Substitutions in a nanobody against endoribonuclease L-PSP

The target is endoribonuclease L-PSP from Alphaproteobacteria: MFEVVKTGLLPSTAPVNGTVKSGTTIYSVQVPRDQTTGKTVEGDIKVQMRQTLSNLKQAIEAGGGTLADVAQVIIYITAKSDFAGMNEVYKEFFHDPYPSRATIVAELMGEGTLVEIVAHANLGKA

The starting nanobody, numbered sequentially like the target: QVQLQESGGGLVQPGGSLRLSCAASGTISSFDSAGWYRQAPGKERELVASIFSNGFTNYAESVEGRFTISRDNVKNTLYLQMNSLKPEDTAMYYCRDYNSGSWGQGTQVTVSS

This is the structural model for those sequences.
């Protein structure tokens, strides 16, 4: 059983919830959606990565956690050449101890979207 | 470095009200994304309410309709108005600045007949 997290982020038009919580676990998928326009933010991998991680941060916080509670991430990028720029921004948001991570090159469904992040956070006992 | 100081806690009877404040000081880029948490003895710390930079607020189901989070960005102060208090609201209440990740030291709220 899960509950939908009220994140305050602009919703997808697809039949998904961006962030749900089941027990102490938060499941979130975020894309570089500009929270004013609802469209993919214009810019390179660094601009898009920053928007995506800012969205993720708010989603996890709305669920009662922090990015430090993120235990696993899966990062989809569209080109290997974006790996360094993606990592540069990633280090602004995540710190030691880092979550488990996979990084995968794939074609993404959103027009102009360079990155998509799946994240799992565990709030667990303090 | 951000320093947070909560105040406004105390002893109150069931049905009463309290207003908590959290003053931020130090090196602050902004205090516009923040929340209140609470921890009762023997329990885990839980989210009570959040307010985000775009003005969106959310609340734990157990407090919705009774508590109101707000902020004053000029004073760098976060508030929690707590109405219709119940014994199960008894806890140490902490504020958190989401931008720095800093926590306050807490203020005790005790609801007892």
């Amino acid at each position: 059983m899960f509950e939908v997290v009220k994140t305050g982020l602009l919703p997808s038009t697809a039949p998904v919830n961006g962030t749900v919580k089941s027990g102490t676990t938060i499941y979130s998928v975020q894309v570089p959606r500009d929270q004013t326009t609802g469209k993919t933010v214009e810019g390179d991998i660094k601009v898009q990565m920053r928007q995506t991680l800012s969205n993720l941060k708010q989603a996890i916080e709305a669920g009662g956690g922090t990015l430090a509670d993120v235990a696993q991430v899966i990062i989809y990028i569209t080109a290997k050449s974006d790996f360094a720029g993606m990592n540069e921004v990633y280090k602004e948001f995540f710190h030691d101890p880092y979550p488990s991570r996979a990084t995968i090159v794939a074609e993404l469904m959103g027009e102009g979207t360079l990155v998509e992040i799946v994240a799992h956070a565990n709030l667990g006992k303090a | 470095q951000v320093q947070l100081q909560e105040s406004g806690g105390g002893l109150v009877q069931p049905g009463g009200s309290l207003r908590l404040s959290c003053a931020a000081s130090g090196t602050i880029s902004s205090f516009d994304s923040a929340g209140w948490y609470r921890q009762a003895p023997g329990k885990e710390r839980e989210l009570v309410a959040s307010i985000f930079s775009n003005g969106f607020t959310n609340y734990a189901e157990s407090v919705e309709g009774r508590f109101t989070i707000s902020r004053d960005n000029v004073k760098n102060t976060l508030y929690l108005q707590m109405n219709s208090l119940k014994p199960e609201d008894t806890a140490m209440y902490y504020c958190r600045d989401y931008n720095s990740g800093s926590w306050g030291q807490g203020t005790q709220v005790t609801v007892s007949s």

Every structure and binding change described here is a computed prediction, not a measurement.

Problem: The nanobody's Asn58, in CDR2, hydrogen-bonds to the backbone of target Lys6 and Ala62. Is there any binding benefit from N58K?

Solution: None. It is a predicted liability, and the variant has no reliable placement on the target. A long, positive side chain probably sits poorly beside the target's own Lys6.

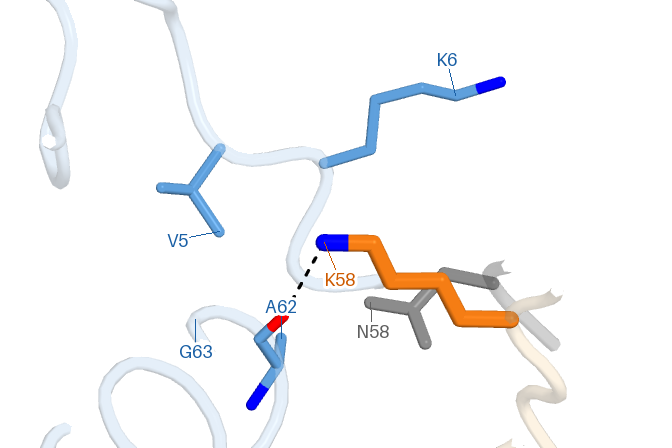
N58K near target Lys6 and Ala62, with the old side chain gray, the new one orange and target residues blue. The close-ups each come from a single predicted structure, whose polar contacts are dashed; some don't hold up in repeat predictions, and the text doesn't count them.

Problem: Phe52, in CDR2, rests against Gln58, Glu61 and Ala62 on a target helix. Does the F52Y variant lose affinity?

Solution: Yes, a great deal of predicted affinity is lost, and no dependable binding mode emerges. The added hydroxyl may lack room or a partner.

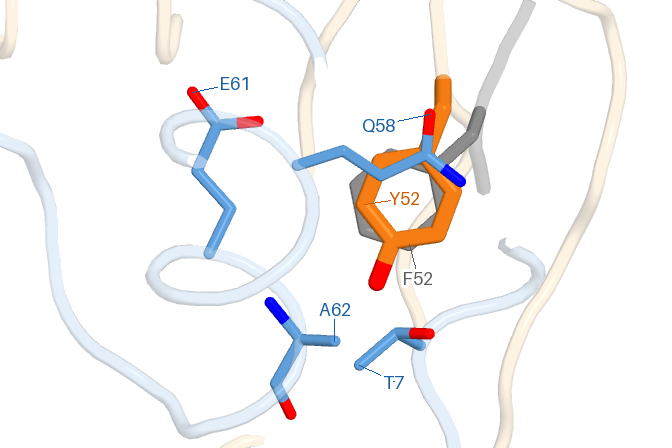
F52Y beside target Gln58, Glu61 and Ala62.

Problem: Could F52H, at the same helix contact, weaken the interaction?

Solution: Yes, it is expected to. His52 keeps all three neighbors and hydrogen-bonds to target Glu61, while the nanobody's Asn54 bonds to target Gln58 and its Tyr98 reaches target Thr66. These additions apparently cannot make up for a smaller, more polar ring.

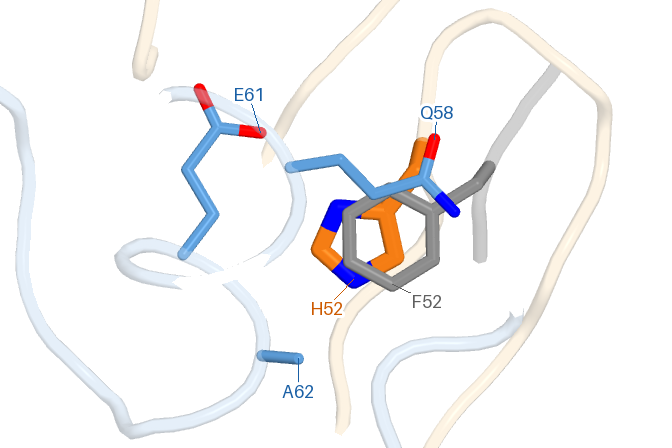
F52H with target Gln58, Glu61 and Ala62.

Problem: Phe56, also in CDR2, lies on the target loop of Lys6, Thr7 and Gly8. Does F56E bring any binding benefit?

Solution: None. It is a severe predicted liability, leaving the complex poorly defined. Even with a lysine nearby, a carboxylate seems a poor replacement for a ring covering this loop.

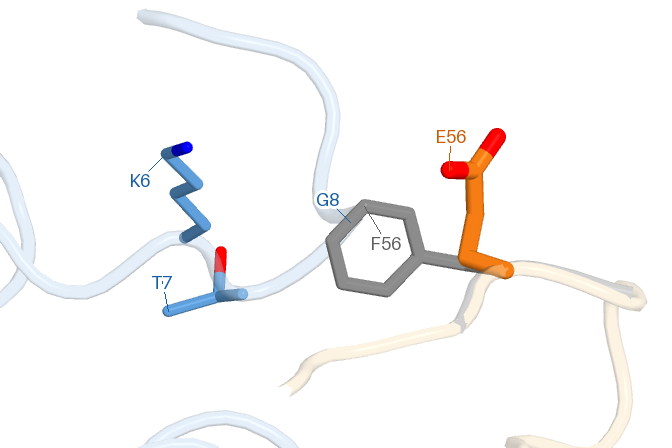
F56E, overlaid on the parent's pose, near target Lys6, Thr7 and Gly8.

Problem: Phe52 covers the target helix, Asn58 bonds to target backbone, and Tyr98 in CDR3 touches target Glu61 while bonding through its own backbone to target Lys57. Does the F52L+N58G+Y98L variant lose affinity?

Solution: Yes, predicted affinity falls, and the placement becomes uncertain. Two rings and an amide disappear together, so no single substitution can be blamed.

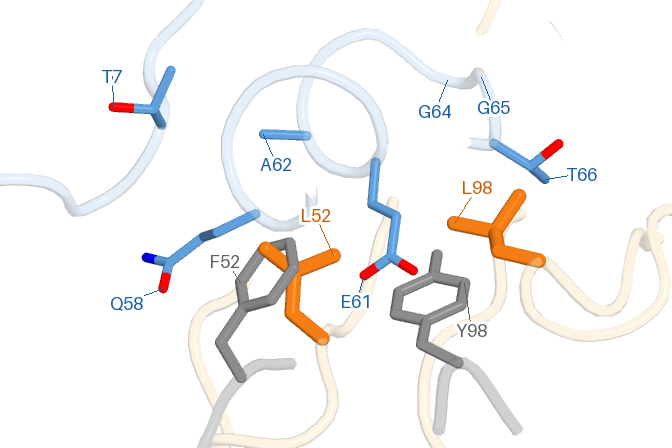
F52L and Y98L near target Gln58, Glu61, Ala62 and Thr66.

Problem: Could F52K, which puts a positive charge where the ring meets target Glu61, weaken the interaction?

Solution: Yes, it likely weakens it greatly, and no convincing complex forms in the model. A salt bridge is conceivable, but a flexible lysine probably cannot replace the ring's flat surface.

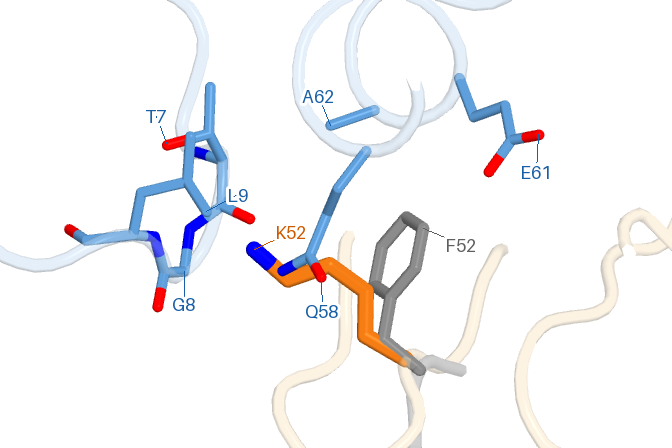
F52K, overlaid on the parent's pose, near target Gln58, Glu61 and Ala62.

Problem: Asn54, in CDR2, only grazes target Gly8 and Gln58. Is there any binding benefit from N54S?

Solution: Yes, a predicted benefit, and this variant becomes the parent sequence. Ser54 makes no consistent contact with the target, so the contacts do not explain the gain.

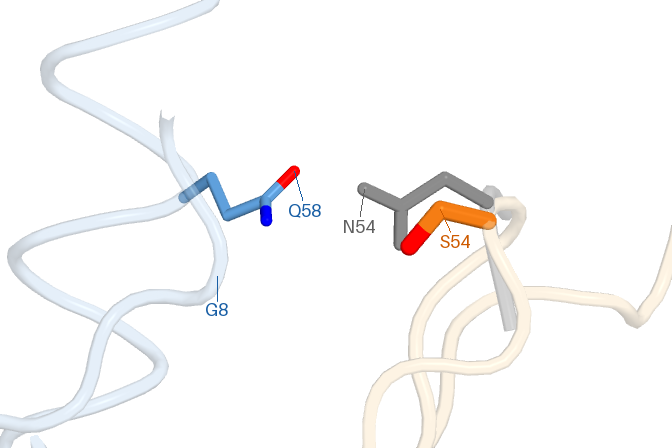
N54S near target Gly8 and Gln58.

Problem: Phe56 still lies across target Lys6, Thr7 and Gly8. Does the F56Y variant lose affinity?

Solution: Yes, predicted affinity drops sharply. Tyr56 keeps target Thr7 and Gly8 but leaves Lys6. The nanobody's Ser33 and Asn99 gain hydrogen bonds to target Glu61 and Lys57, respectively, but its Arg96 leaves target Thr66 and its Tyr98 loses the bond to Lys57. Accommodating the hydroxyl may unsettle the wider interface.

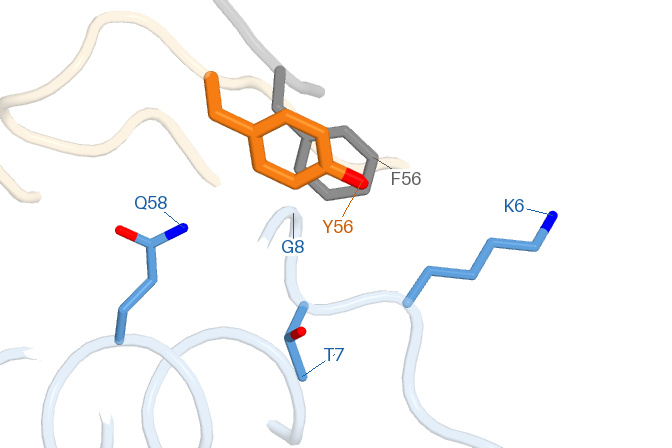
F56Y against target Lys6, Thr7 and Gly8.

Problem: Ile28 and Phe31, in CDR1, have no regular target contact, whereas Tyr98 engages target Lys57 and Glu61. Could I28T+F31G+Y98F weaken the interaction?

Solution: Yes, it is expected to weaken it severely. Phe98 still touches target Glu61, but the backbone bond to Lys57 is gone, as is the contact between the nanobody's Arg96 and target Thr66. The CDR1 positions remain out of contact, though they could affect loop shape, so the cause is unresolved.

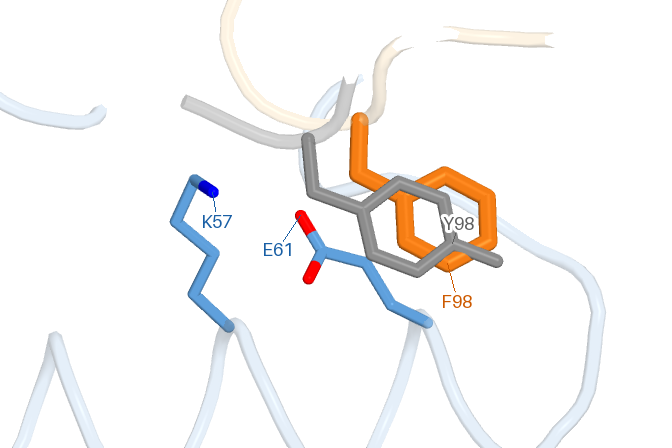
Y98F beside target Lys57 and Glu61.

Problem: Asn58 bonds to the backbone of target Lys6 and Ala62. Does N58L, similar in size but nonpolar, offer any binding benefit?

Solution: Yes, a predicted benefit, and it joins the parent sequence. Leu58 nestles against both residues and the nanobody shifts. Its Ser33, Ser53 and Ser54 gain hydrogen bonds to target Glu61, Lys57 and Gln58, respectively, while its Glu44, Leu47 and Phe56 let go of target Lys125, Gly64 and Lys6. Leucine probably suits the alanine methyl and the lysine's hydrocarbon stem.

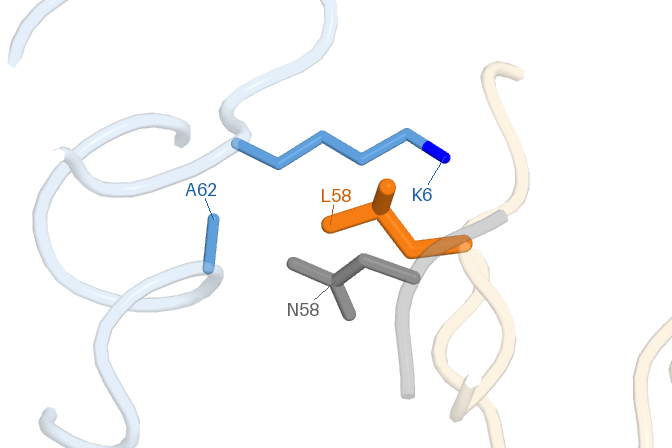
N58L with target Lys6 and Ala62.

Problem: The nanobody's Phe31 and Thr57 make no lasting target contact, and Gly101 in CDR3 just brushes target Thr66. Does the F31L+T57R+G101S variant lose affinity?

Solution: No, it gains predicted affinity, and all three substitutions enter the parent sequence. Ser101 hydrogen-bonds to target Thr66, which Tyr98 now also touches, and the nanobody's Ser33 adds a bond to target Lys57. Leu31 and Arg57 stay out of contact. The serine hydroxyl is a plausible contributor, but its effect is not isolated.

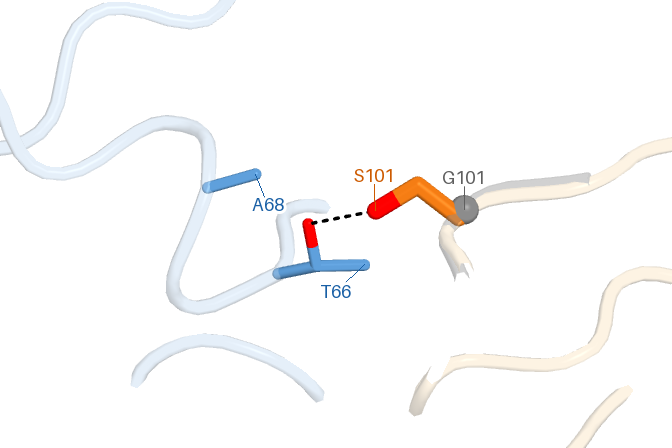
G101S near target Thr66 and Ala68.

Problem: In this parent sequence, Phe52 still covers target Gln58, Glu61 and Ala62. Could F52R weaken the interaction?

Solution: Yes, it likely weakens it greatly, with no trustworthy binding mode. As with lysine, a long, charged chain seems unsuited to this patch, despite the neighboring glutamate.

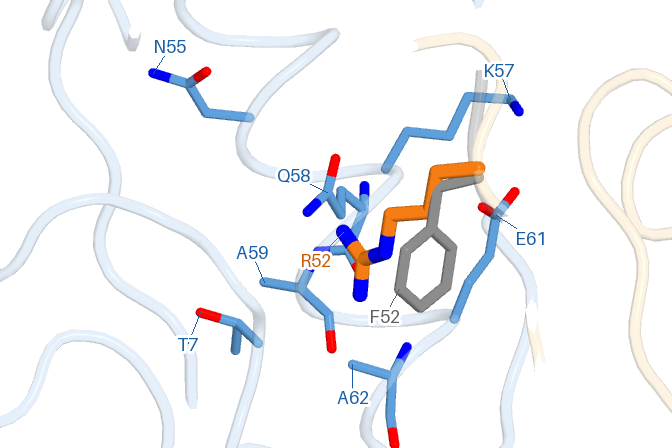
F52R, overlaid on the parent's pose, near target Gln58, Glu61 and Ala62.

Problem: Phe56 now rests only on target Gly8. Is there any binding benefit from F56L?

Solution: None. It is a predicted liability. Leu56 keeps that contact, and the nanobody's Tyr37 touches target Gly64. However, Leu58 trades target Ala62 for Thr7 and Gly8, and Ser54 loses its bond to target Gln58. A branched side chain may lie less well over glycine than a flat ring does.

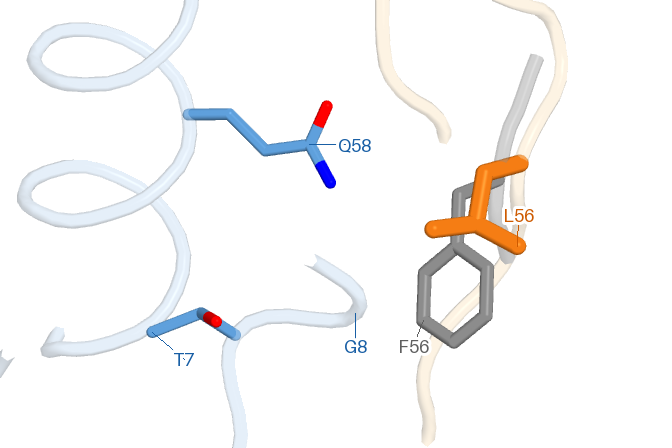
F56L near target Thr7, Gly8 and Gln58.

Problem: Leu58 sits against target Lys6 and Ala62. Does the L58A variant lose affinity?

Solution: Yes, the predicted loss is large. Ala58 scarcely reaches target Lys6, and although Phe56 picks up target Thr7, the nanobody's Ser33 loses its bond to target Lys57. A methyl group is probably too small to fill the space.

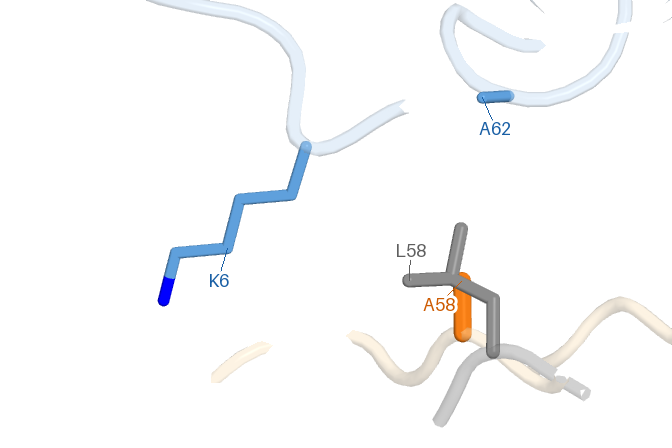
L58A near target Lys6 and Ala62.

Problem: Phe52 covers the target helix, Ser54 bonds to target Gln58, and Tyr98 leans on target Glu61 and Thr66. Could F52R+S54H+Y98K weaken the interaction?

Solution: Yes, it is expected to weaken it drastically, and the nanobody finds no settled position. F52R alone is already very damaging in the predictions, so little can be learned about the other two substitutions.

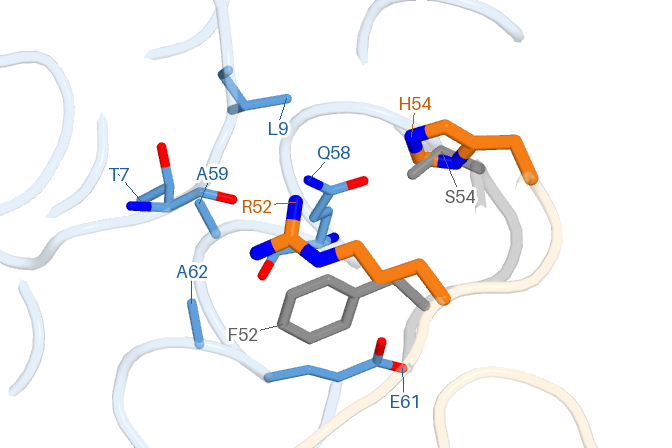
F52R and S54H, overlaid on the parent's pose, near target Gln58, Glu61 and Ala62.

Problem: Does L58F, which enlarges the side chain touching target Lys6 and Ala62, give any binding benefit?

Solution: None. It is a major predicted liability, and the complex cannot be placed reliably. The ring is probably too bulky. Together with alanine, this suggests a narrow size preference.

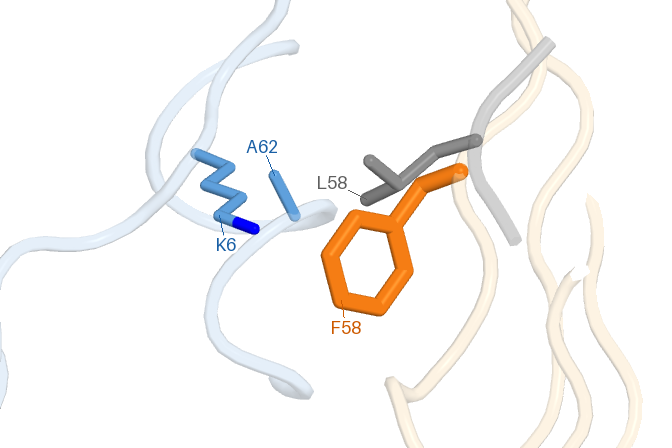
L58F beside target Lys6 and Ala62.

Problem: F52L on its own replaces the ring over target Gln58, Glu61 and Ala62 with a branched hydrocarbon. Does this variant lose affinity?

Solution: Yes, much predicted affinity is lost. Leu52 touches the same three residues, and Phe56 regains target Lys6 and Thr7. Yet the nanobody's Leu58 leaves Lys6, its Ser33 loses the bond to target Lys57, and its Arg96 loses one to the backbone of target Gly64. Being nonpolar seems insufficient, and the ring's shape may hold the surrounding contacts in register.

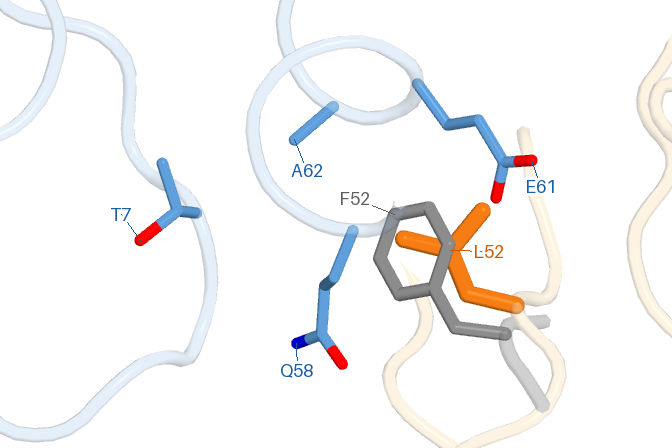
F52L against target Gln58, Glu61 and Ala62.

Problem: Could F56H, which changes the ring lying on target Gly8, weaken the interaction?

Solution: Unlikely. Predicted binding stays similar, and the parent sequence keeps Phe56. His56 only skims target Gly8 and Gln58, and Leu58 loses target Lys6. A compact, flat ring may be enough here, though the contacts do not show why these losses cost so little.

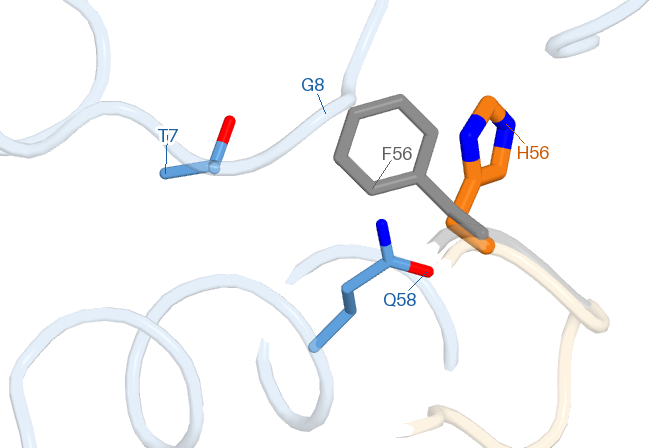
F56H near target Thr7, Gly8 and Gln58.

The best design overall carries F31L+N54S+T57R+N58L+G101S: QVQLQESGGGLVQPGGSLRLSCAASGTISSLDSAGWYRQAPGKERELVASIFSSGFRLYAESVEGRFTISRDNVKNTLYLQMNSLKPEDTAMYYCRDYNSSSWGQGTQVTVSS

Its interface is modelled with confidence, and its predicted binding is far better than that of the starting nanobody.

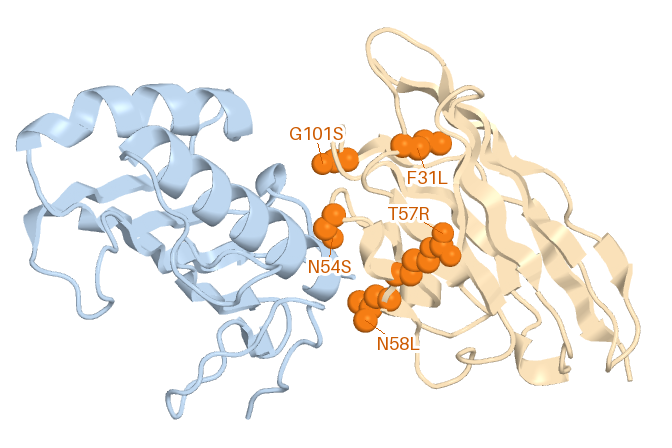
The final complex, with the target pale blue, the nanobody pale orange and the side chains that differ from the start as orange spheres.

The predictions favor a nonpolar CDR2 core surrounded by hydrogen bonds. Over target Gln58, Glu61 and Ala62, they favor phenylalanine at nanobody position 52, where tyrosine, histidine, leucine, lysine and arginine all fare worse. Against target Lys6 and Ala62, position 58 does best with a medium-sized hydrophobic side chain: leucine outperforms asparagine, while alanine, phenylalanine and lysine are best avoided. Over target Gly8, position 56 suits a compact ring, phenylalanine or histidine, rather than tyrosine, leucine or glutamate.

Around this core, the favored design uses small polar side chains. Its Ser33 bonds to target Lys57 and Glu61, Ser54 to target Gln58, Asn99 to target Lys57, and Ser101 to target Thr66. Its Arg96 bonds to the backbone of target Gly64, and Tyr98 rests on target Glu61 and Thr66. Among these, only Ser54 is supported by a single substitution, and Tyr98 is changed only in combinations, all unfavorable. Above all, the predictions favor a close fit at positions 52, 56 and 58, and disfavor placing charges there, even when an opposite charge lies nearby on the target.